User: The target is a DUF5082 domain-containing protein from Roseburia.

Target sequence: MSKTKKSSSGSKGSSTTKKSTTSTAEINQVKQQLNTVKSSLQLESSSLAPMEGTLNTLKELKTRLETAIDTLRNQKDGIEDKYTLDSGWRGDLYNASISASSALKTEYGNVCTNLGYDLDALCDEITRRENEIYNKNEYIGKLQSSWNSLCNWLEKHTN

Starting binder: MSKSSKSSSKSDIQKIVKIMKKRVKKDFKKLRKIIRKKFPGYDDLSSKVDKKEKLLNEILDDV

Structure prediction before any mutation:
Amino acid sequence: MSKTKKSSSGSKGSSTTKKSTTSTAEINQVKQQLNTVKSSLQLESSSLAPMEGTLNTLKELKTRLETAIDTLRNQKDGIEDKYTLDSGWRGDLYNASISASSALKTEYGNVCTNLGYDLDALCDEITRRENEIYNKNEYIGKLQSSWNSLCNWLEKHTN
Amino acid sequence: MSKSSKSSSKSDIQKIVKIMKKRVKKDFKKLRKIIRKKFPGYDDLSSKVDKKEKLLNEILDDV
């Protein structure tokens, strides 16, 4: 911002084609910042593939469990039709049949509900890991921008 | 660079699987108790329940 020290801008006869207001200490500080950014980029980038692999394993597990649980729900929905005596039966036999079929259907329902809670917990874990990967990719993008800015600064300020 | 903070991802999957296997076992034990008590001798019903538990455990064991 200060314009008070203009090197001879019209001169071509000197080896001073530069505007040397930048100190060696500033250049070395930027080089150290580049090394820090490079190390961070290497660290963050190297962790993505394992994180994505783990996420894909969890998604595959979720899909297989969903399919298996759906078949269990289909069994539950057919219980009263299959294990209840015909409504032509009356009295104690019919009532015992209704009671037994109801108890079976209830416990099948409890199993399906508990497996649904397991699927919900798995979905939450998948979402949490998706957010971690998204945040890491955002940070990598910021590091890449910093790298580019620091490299451009060095090109302009070193011969 | 600290490597110890990021190396536990695979053990987290196995922890999830272990919890699920434990719950599957508990739930199917309850289901078999009702079948044994109210549907004795219904071998088809028992076999269907055993097959479903086996399928769920096979899915979990493949992880």

Expert: All structures and effects on binding here are computed predictions, not measurements.

User: Is the Y42Q mutant a tighter or looser binder than the starting design?

Expert: Neither; predicted affinity is about the same, so the start remains the baseline. Glutamine in this binder loop touches target Y83 as tyrosine does, suggesting that the contact needs no aromatic ring.

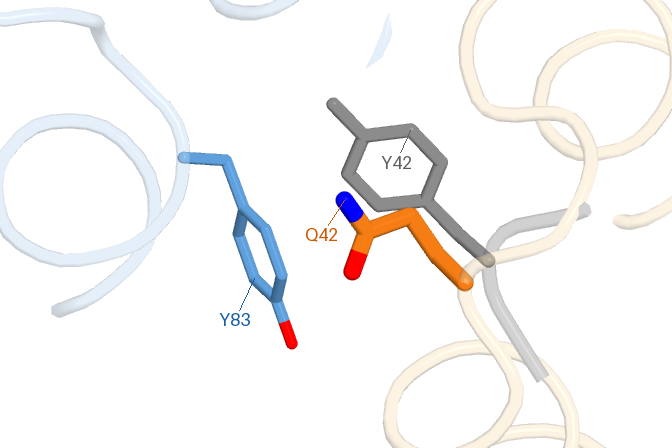
Y42Q beside target Y83, with the old side chain gray, the new one orange and target residues blue. Here and below, any dashes link polar atoms that lie close in one sampled model; the description keeps to bonds found in a majority of the models.

User: Does M20K+L31Y gain affinity?

Expert: No, predicted affinity falls sharply, and the complex cannot be modelled reliably. In the baseline's first helix, M20 meets target L65, D118 and L122, while L31 meets target E107, Y108 and V111. Burying a charge or crowding in a ring could each be responsible.

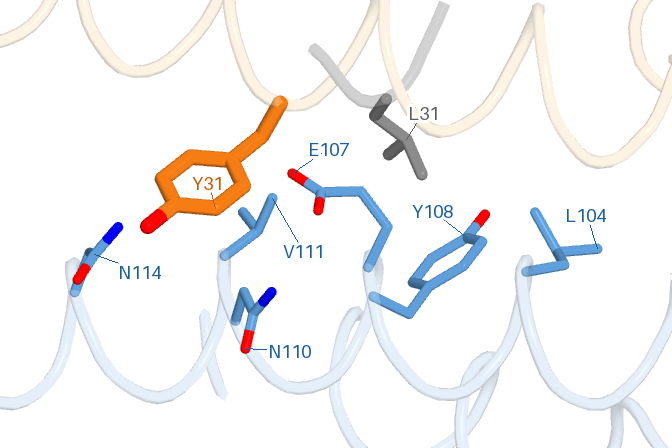
L31Y, overlaid on the earlier pose, near target E107, Y108 and V111.

User: What does I16A do to binding?

Expert: Decline, predicted to be steep, with no dependable placement of the binder. Its first-helix I16 rests against target E125, and alanine probably leaves too little side chain to fill that space.

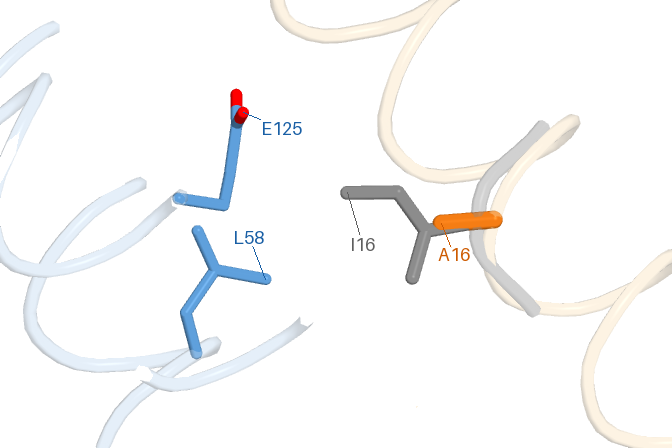
I16A, overlaid on the earlier pose, near target L58 and E125.

User: Is K38Y tighter or looser than the baseline?

Expert: Tighter, the prediction says, and it becomes the baseline. Both side chains, late in the first helix, touch target A100 and A103. A flat ring plausibly covers these small nonpolar residues better than a flexible, charged lysine.

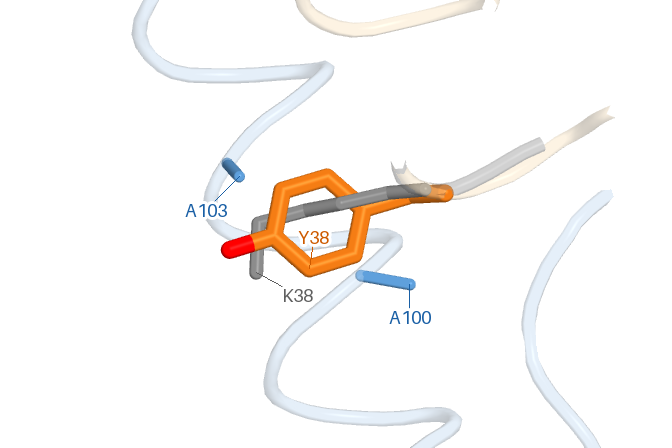
K38Y beside target A100 and A103.

User: Does L56S raise affinity?

Expert: No, a large loss is predicted, and the binding arrangement becomes uncertain. L56, in the binder's second helix, touches target L115. Small, polar serine likely gives up that hydrophobic contact.

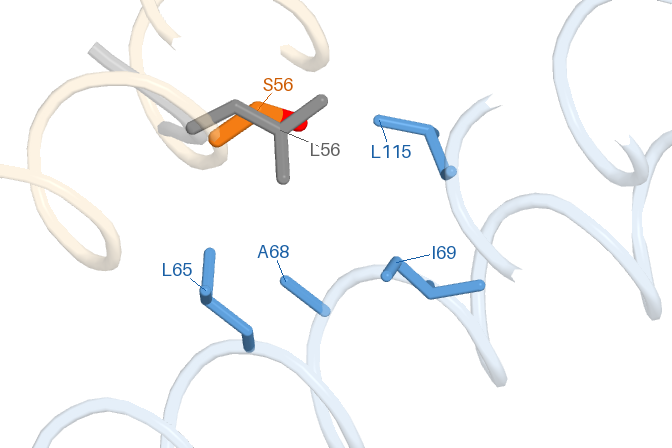
L56S, overlaid on the earlier pose, near target L65, A68, I69 and L115.

User: How would you sum up M20S+L55V?

Expert: A severe predicted decline, without a trustworthy model of the complex. Baseline M20 reaches target L65 and D118, and L55, in the second helix, reaches target A68. Both edits shorten nonpolar side chains, and their effects cannot be separated.

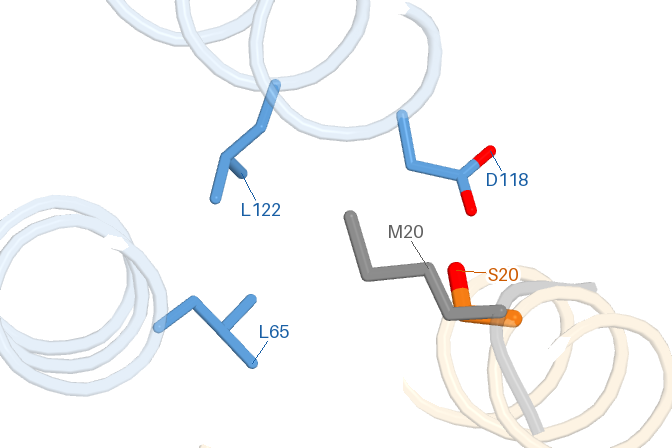
M20S, overlaid on the earlier pose, near target L65, D118 and L122.

User: Does K52R+V63A bind more tightly or more loosely?

Expert: More tightly, by prediction, so both edits join K38Y in the baseline. In the second helix, R52 keeps lysine's contact with target L72 but loses target Q75 and T71, hydrogen bond included. Terminal A63 still touches target L61. Binder I16 and L45 gain target L58 and I79 respectively, while other contacts lapse. The binder may sit better, but neither edit can be credited alone.

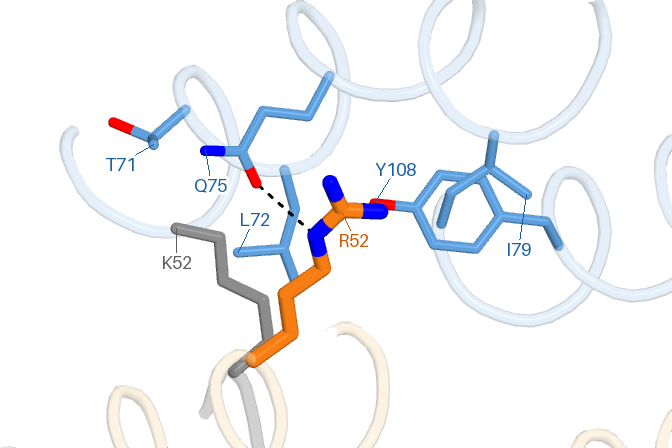
K52R near target T71, L72 and Q75.

User: Is I16L a gain in affinity?

Expert: No, predicted affinity drops. Leucine trades isoleucine's contacts with target L58 and E125 for target L122, and binder L45 loses target I79. Together with I16A, this suggests that shape matters here as well as size.

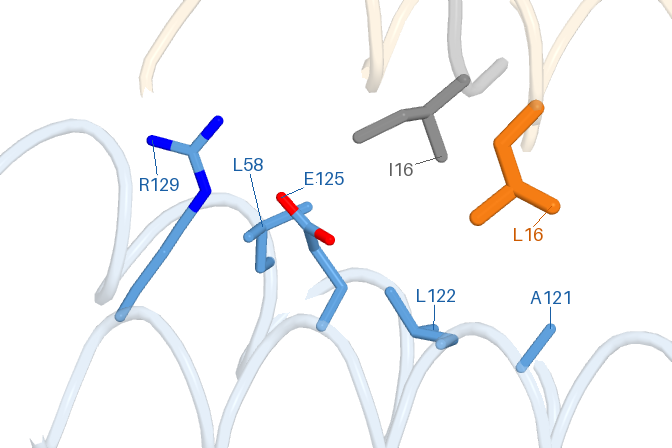
I16L among target L58, L122 and E125.

User: What is the consequence of L45M?

Expert: A large decline in computed binding. Early in the second helix, methionine keeps target Y83 and L104 but loses target I79 and a backbone hydrogen bond involving target Y83. Branched leucine seems to fit this hydrophobic cluster better.

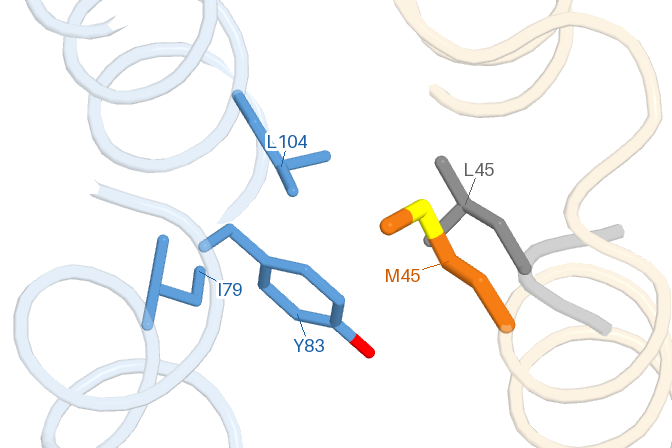
L45M among target I79, Y83 and L104.

User: Is V24R+Y42M tighter or looser?

Expert: Much looser, as modelled. First-helix V24 only grazes target L115 and D118, whereas arginine contacts target N114 and L115 and forms a salt bridge with D118. M42 retains target Y83. However, binder I16 loses target L58 and binder M20 loses target L65, so the new charge pair may come at the expense of hydrophobic packing.

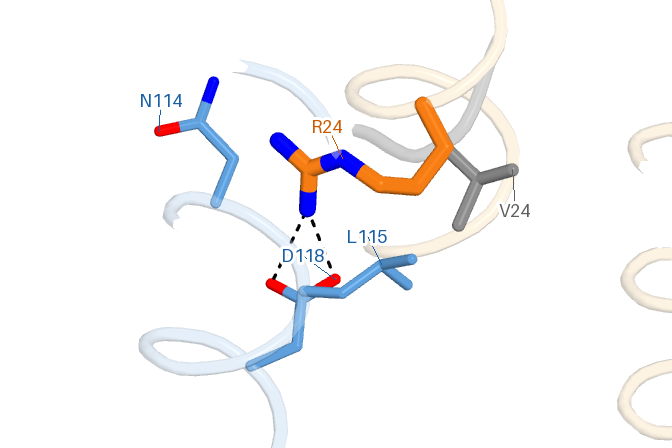
V24R near target N114, L115 and D118.

User: Does I34Y+R52A improve affinity?

Expert: No, it is predicted to weaken greatly. In the first helix, Y34 keeps target A103 and E107, adds target L104 and hydrogen-bonds to the backbone of target A100. But binder Y38 loses both target alanines, perhaps displaced by the new ring. A52 still touches target L72, though its shortening may also contribute.

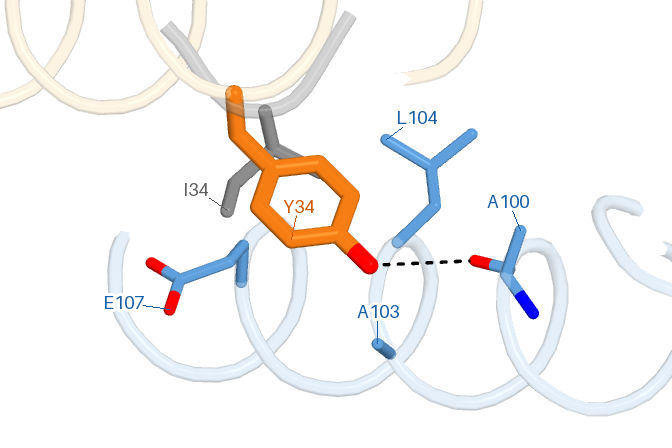
I34Y near target A100, A103, L104 and E107.

User: In brief, what follows from I13F+A63Y?

Expert: A steep predicted decline. First-helix residue 13 shifts from target T54 and T57 to T57, L58 and L61. Y63 adds target T57 and E60, with hydrogen bonds to E60 and the target's L61 backbone. Binder I16 loses target L58. The two rings may be competing for one patch.

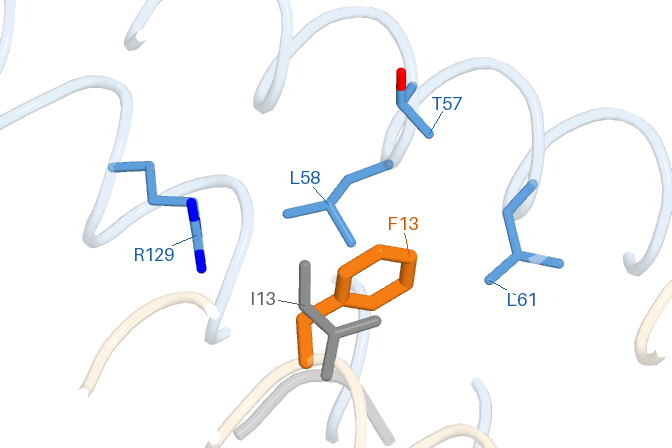
I13F near target T57, L58 and L61, with the old binder overlaid on the new pose.

User: Is I34V+R52I tighter or looser?

Expert: Neither; modelled affinity roughly matches the baseline, which stays. V34 keeps target A103 and E107 and adds L104, while I52 extends from target L72 to A68 and T71. Losses elsewhere, including binder L45 against target I79, may offset this. In this pairing, position 52 apparently needs no positive charge.

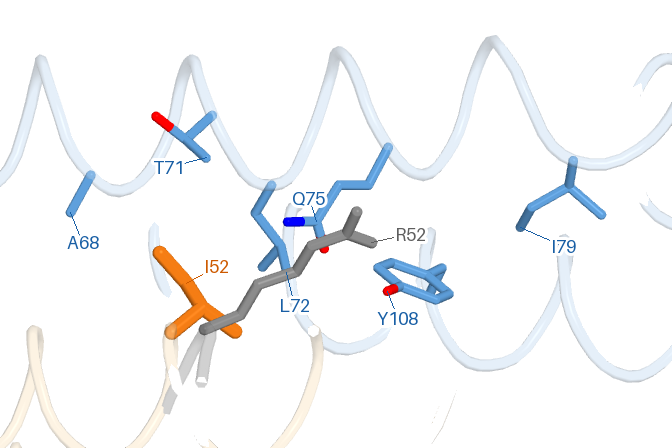
R52I near target A68, T71 and L72.

User: Does I59Y+A63Y increase affinity?

Expert: No, the predicted loss is large. Late in the second helix, residue 59 keeps target R64 but swaps L65 for T67 and A68. Y63 touches target T57, L61 and R64 and hydrogen-bonds to the L61 backbone. Leaving the target leucine may be costly, although A63Y is shared with another much weaker mutant.

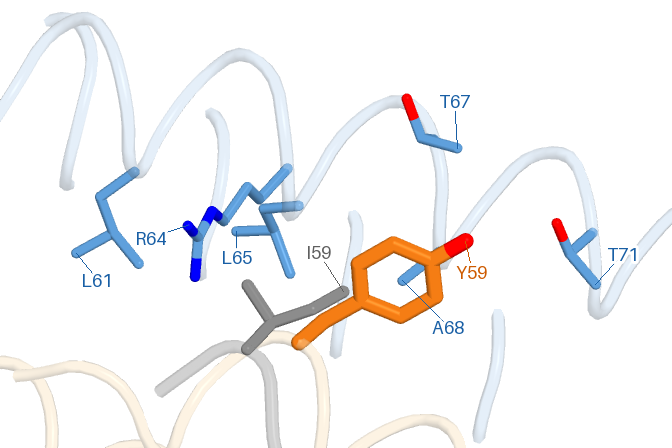
I59Y near target R64, L65, T67 and A68.

User: What is the verdict on F39I?

Expert: A major predicted decline, with no reliable bound structure. From the binder's loop, F39 contacts target Y83, A100 and L104. Isoleucine is hydrophobic too, but probably lacks the reach and flat face to span them.

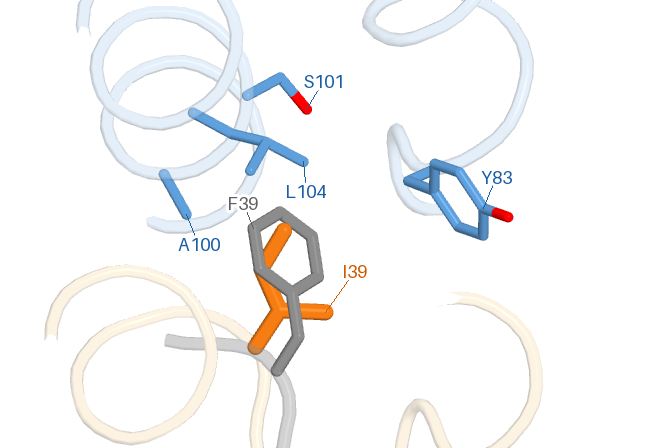
F39I, overlaid on the earlier pose, near target Y83, A100 and L104.

User: Is I13L+L60I tighter or looser?

Expert: Far looser, in the prediction. Residue 13 leaves target T54 and T57 for L58, which binder I16 loses. Second-helix residue 60, which brushes target L61 and L65, now skims only L61. Altered branching may unsettle the fit, though either edit could be the cause.

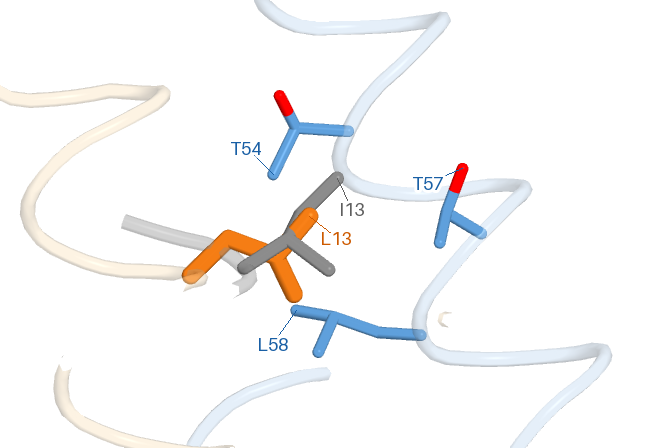
I13L near target T54, T57 and L58.

User: Does F39I+Y42M gain affinity?

Expert: No, predicted affinity falls heavily, and the binder's position is uncertain. Both loop rings that touch target Y83 are removed. F39I alone has a similar result, so this shows only that methionine does not rescue it.

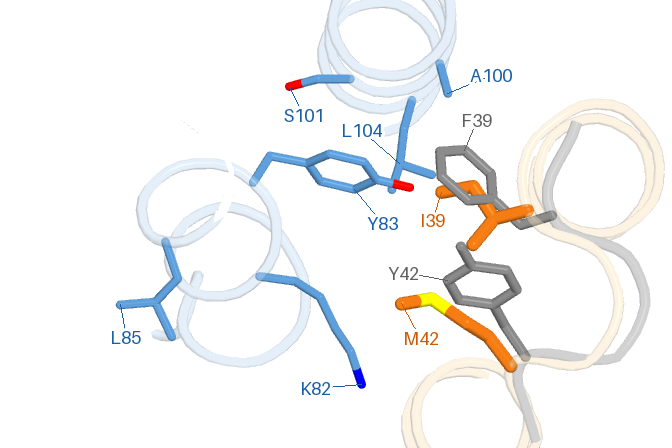
F39I+Y42M, overlaid on the earlier pose, near target Y83, A100 and L104.

User: How does R23V affect binding?

Expert: Decline, and a large one by prediction. Valine in the first helix still touches target D118 but cannot form arginine's salt bridge with it, which likely explains the loss.

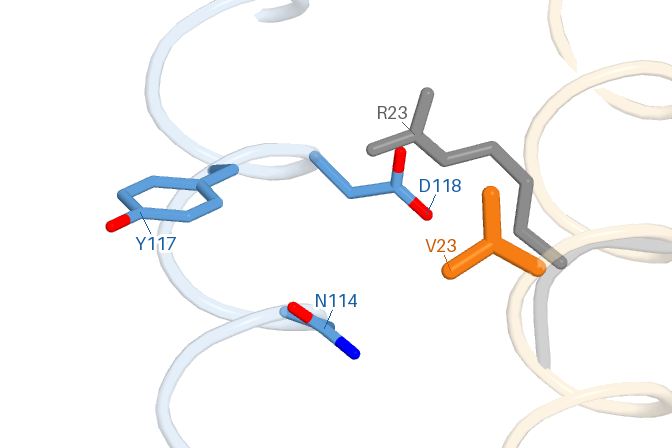
R23V near target N114, Y117 and D118.

User: Which design is best overall, and what does this target want?

Expert: The best is K38Y+K52R+V63A, predicted to bind far better than the start.

Final binder: MSKSSKSSSKSDIQKIVKIMKKRVKKDFKKLRKIIRKYFPGYDDLSSKVDKREKLLNEILDDA

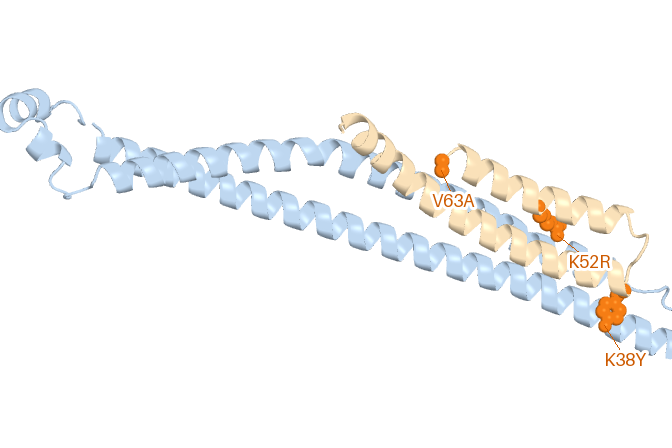
The final complex, with the target pale blue, the binder pale orange and side chains changed from the start as orange spheres.

The predictions favor closely fitted nonpolar side chains along the target's helices. Single edits support binder I16 against target L58 and E125, L45 against target I79, Y83 and L104, and L56 against target L115. They also favor rings at binder 38, over target A100 and A103, and at binder 39, beside target Y83 and L104, plus arginine at binder 23 to pair with target D118.

Binder I13, M20, L31, L55 and I59 look worth keeping, though that evidence comes from paired edits. Binder D12 and D62 form modelled salt bridges with target R129 and R64, but are untested. Binder 42 accepts glutamine, and 34 and 52 together accept valine and isoleucine.

The predictions argue against shrinking or reshaping the nonpolar anchors, even conservatively, and more tentatively against bulky rings at binder 13, 34, 59 and 63. Extra hydrogen bonds or salt bridges do not appear to pay when existing hydrophobic contacts are lost.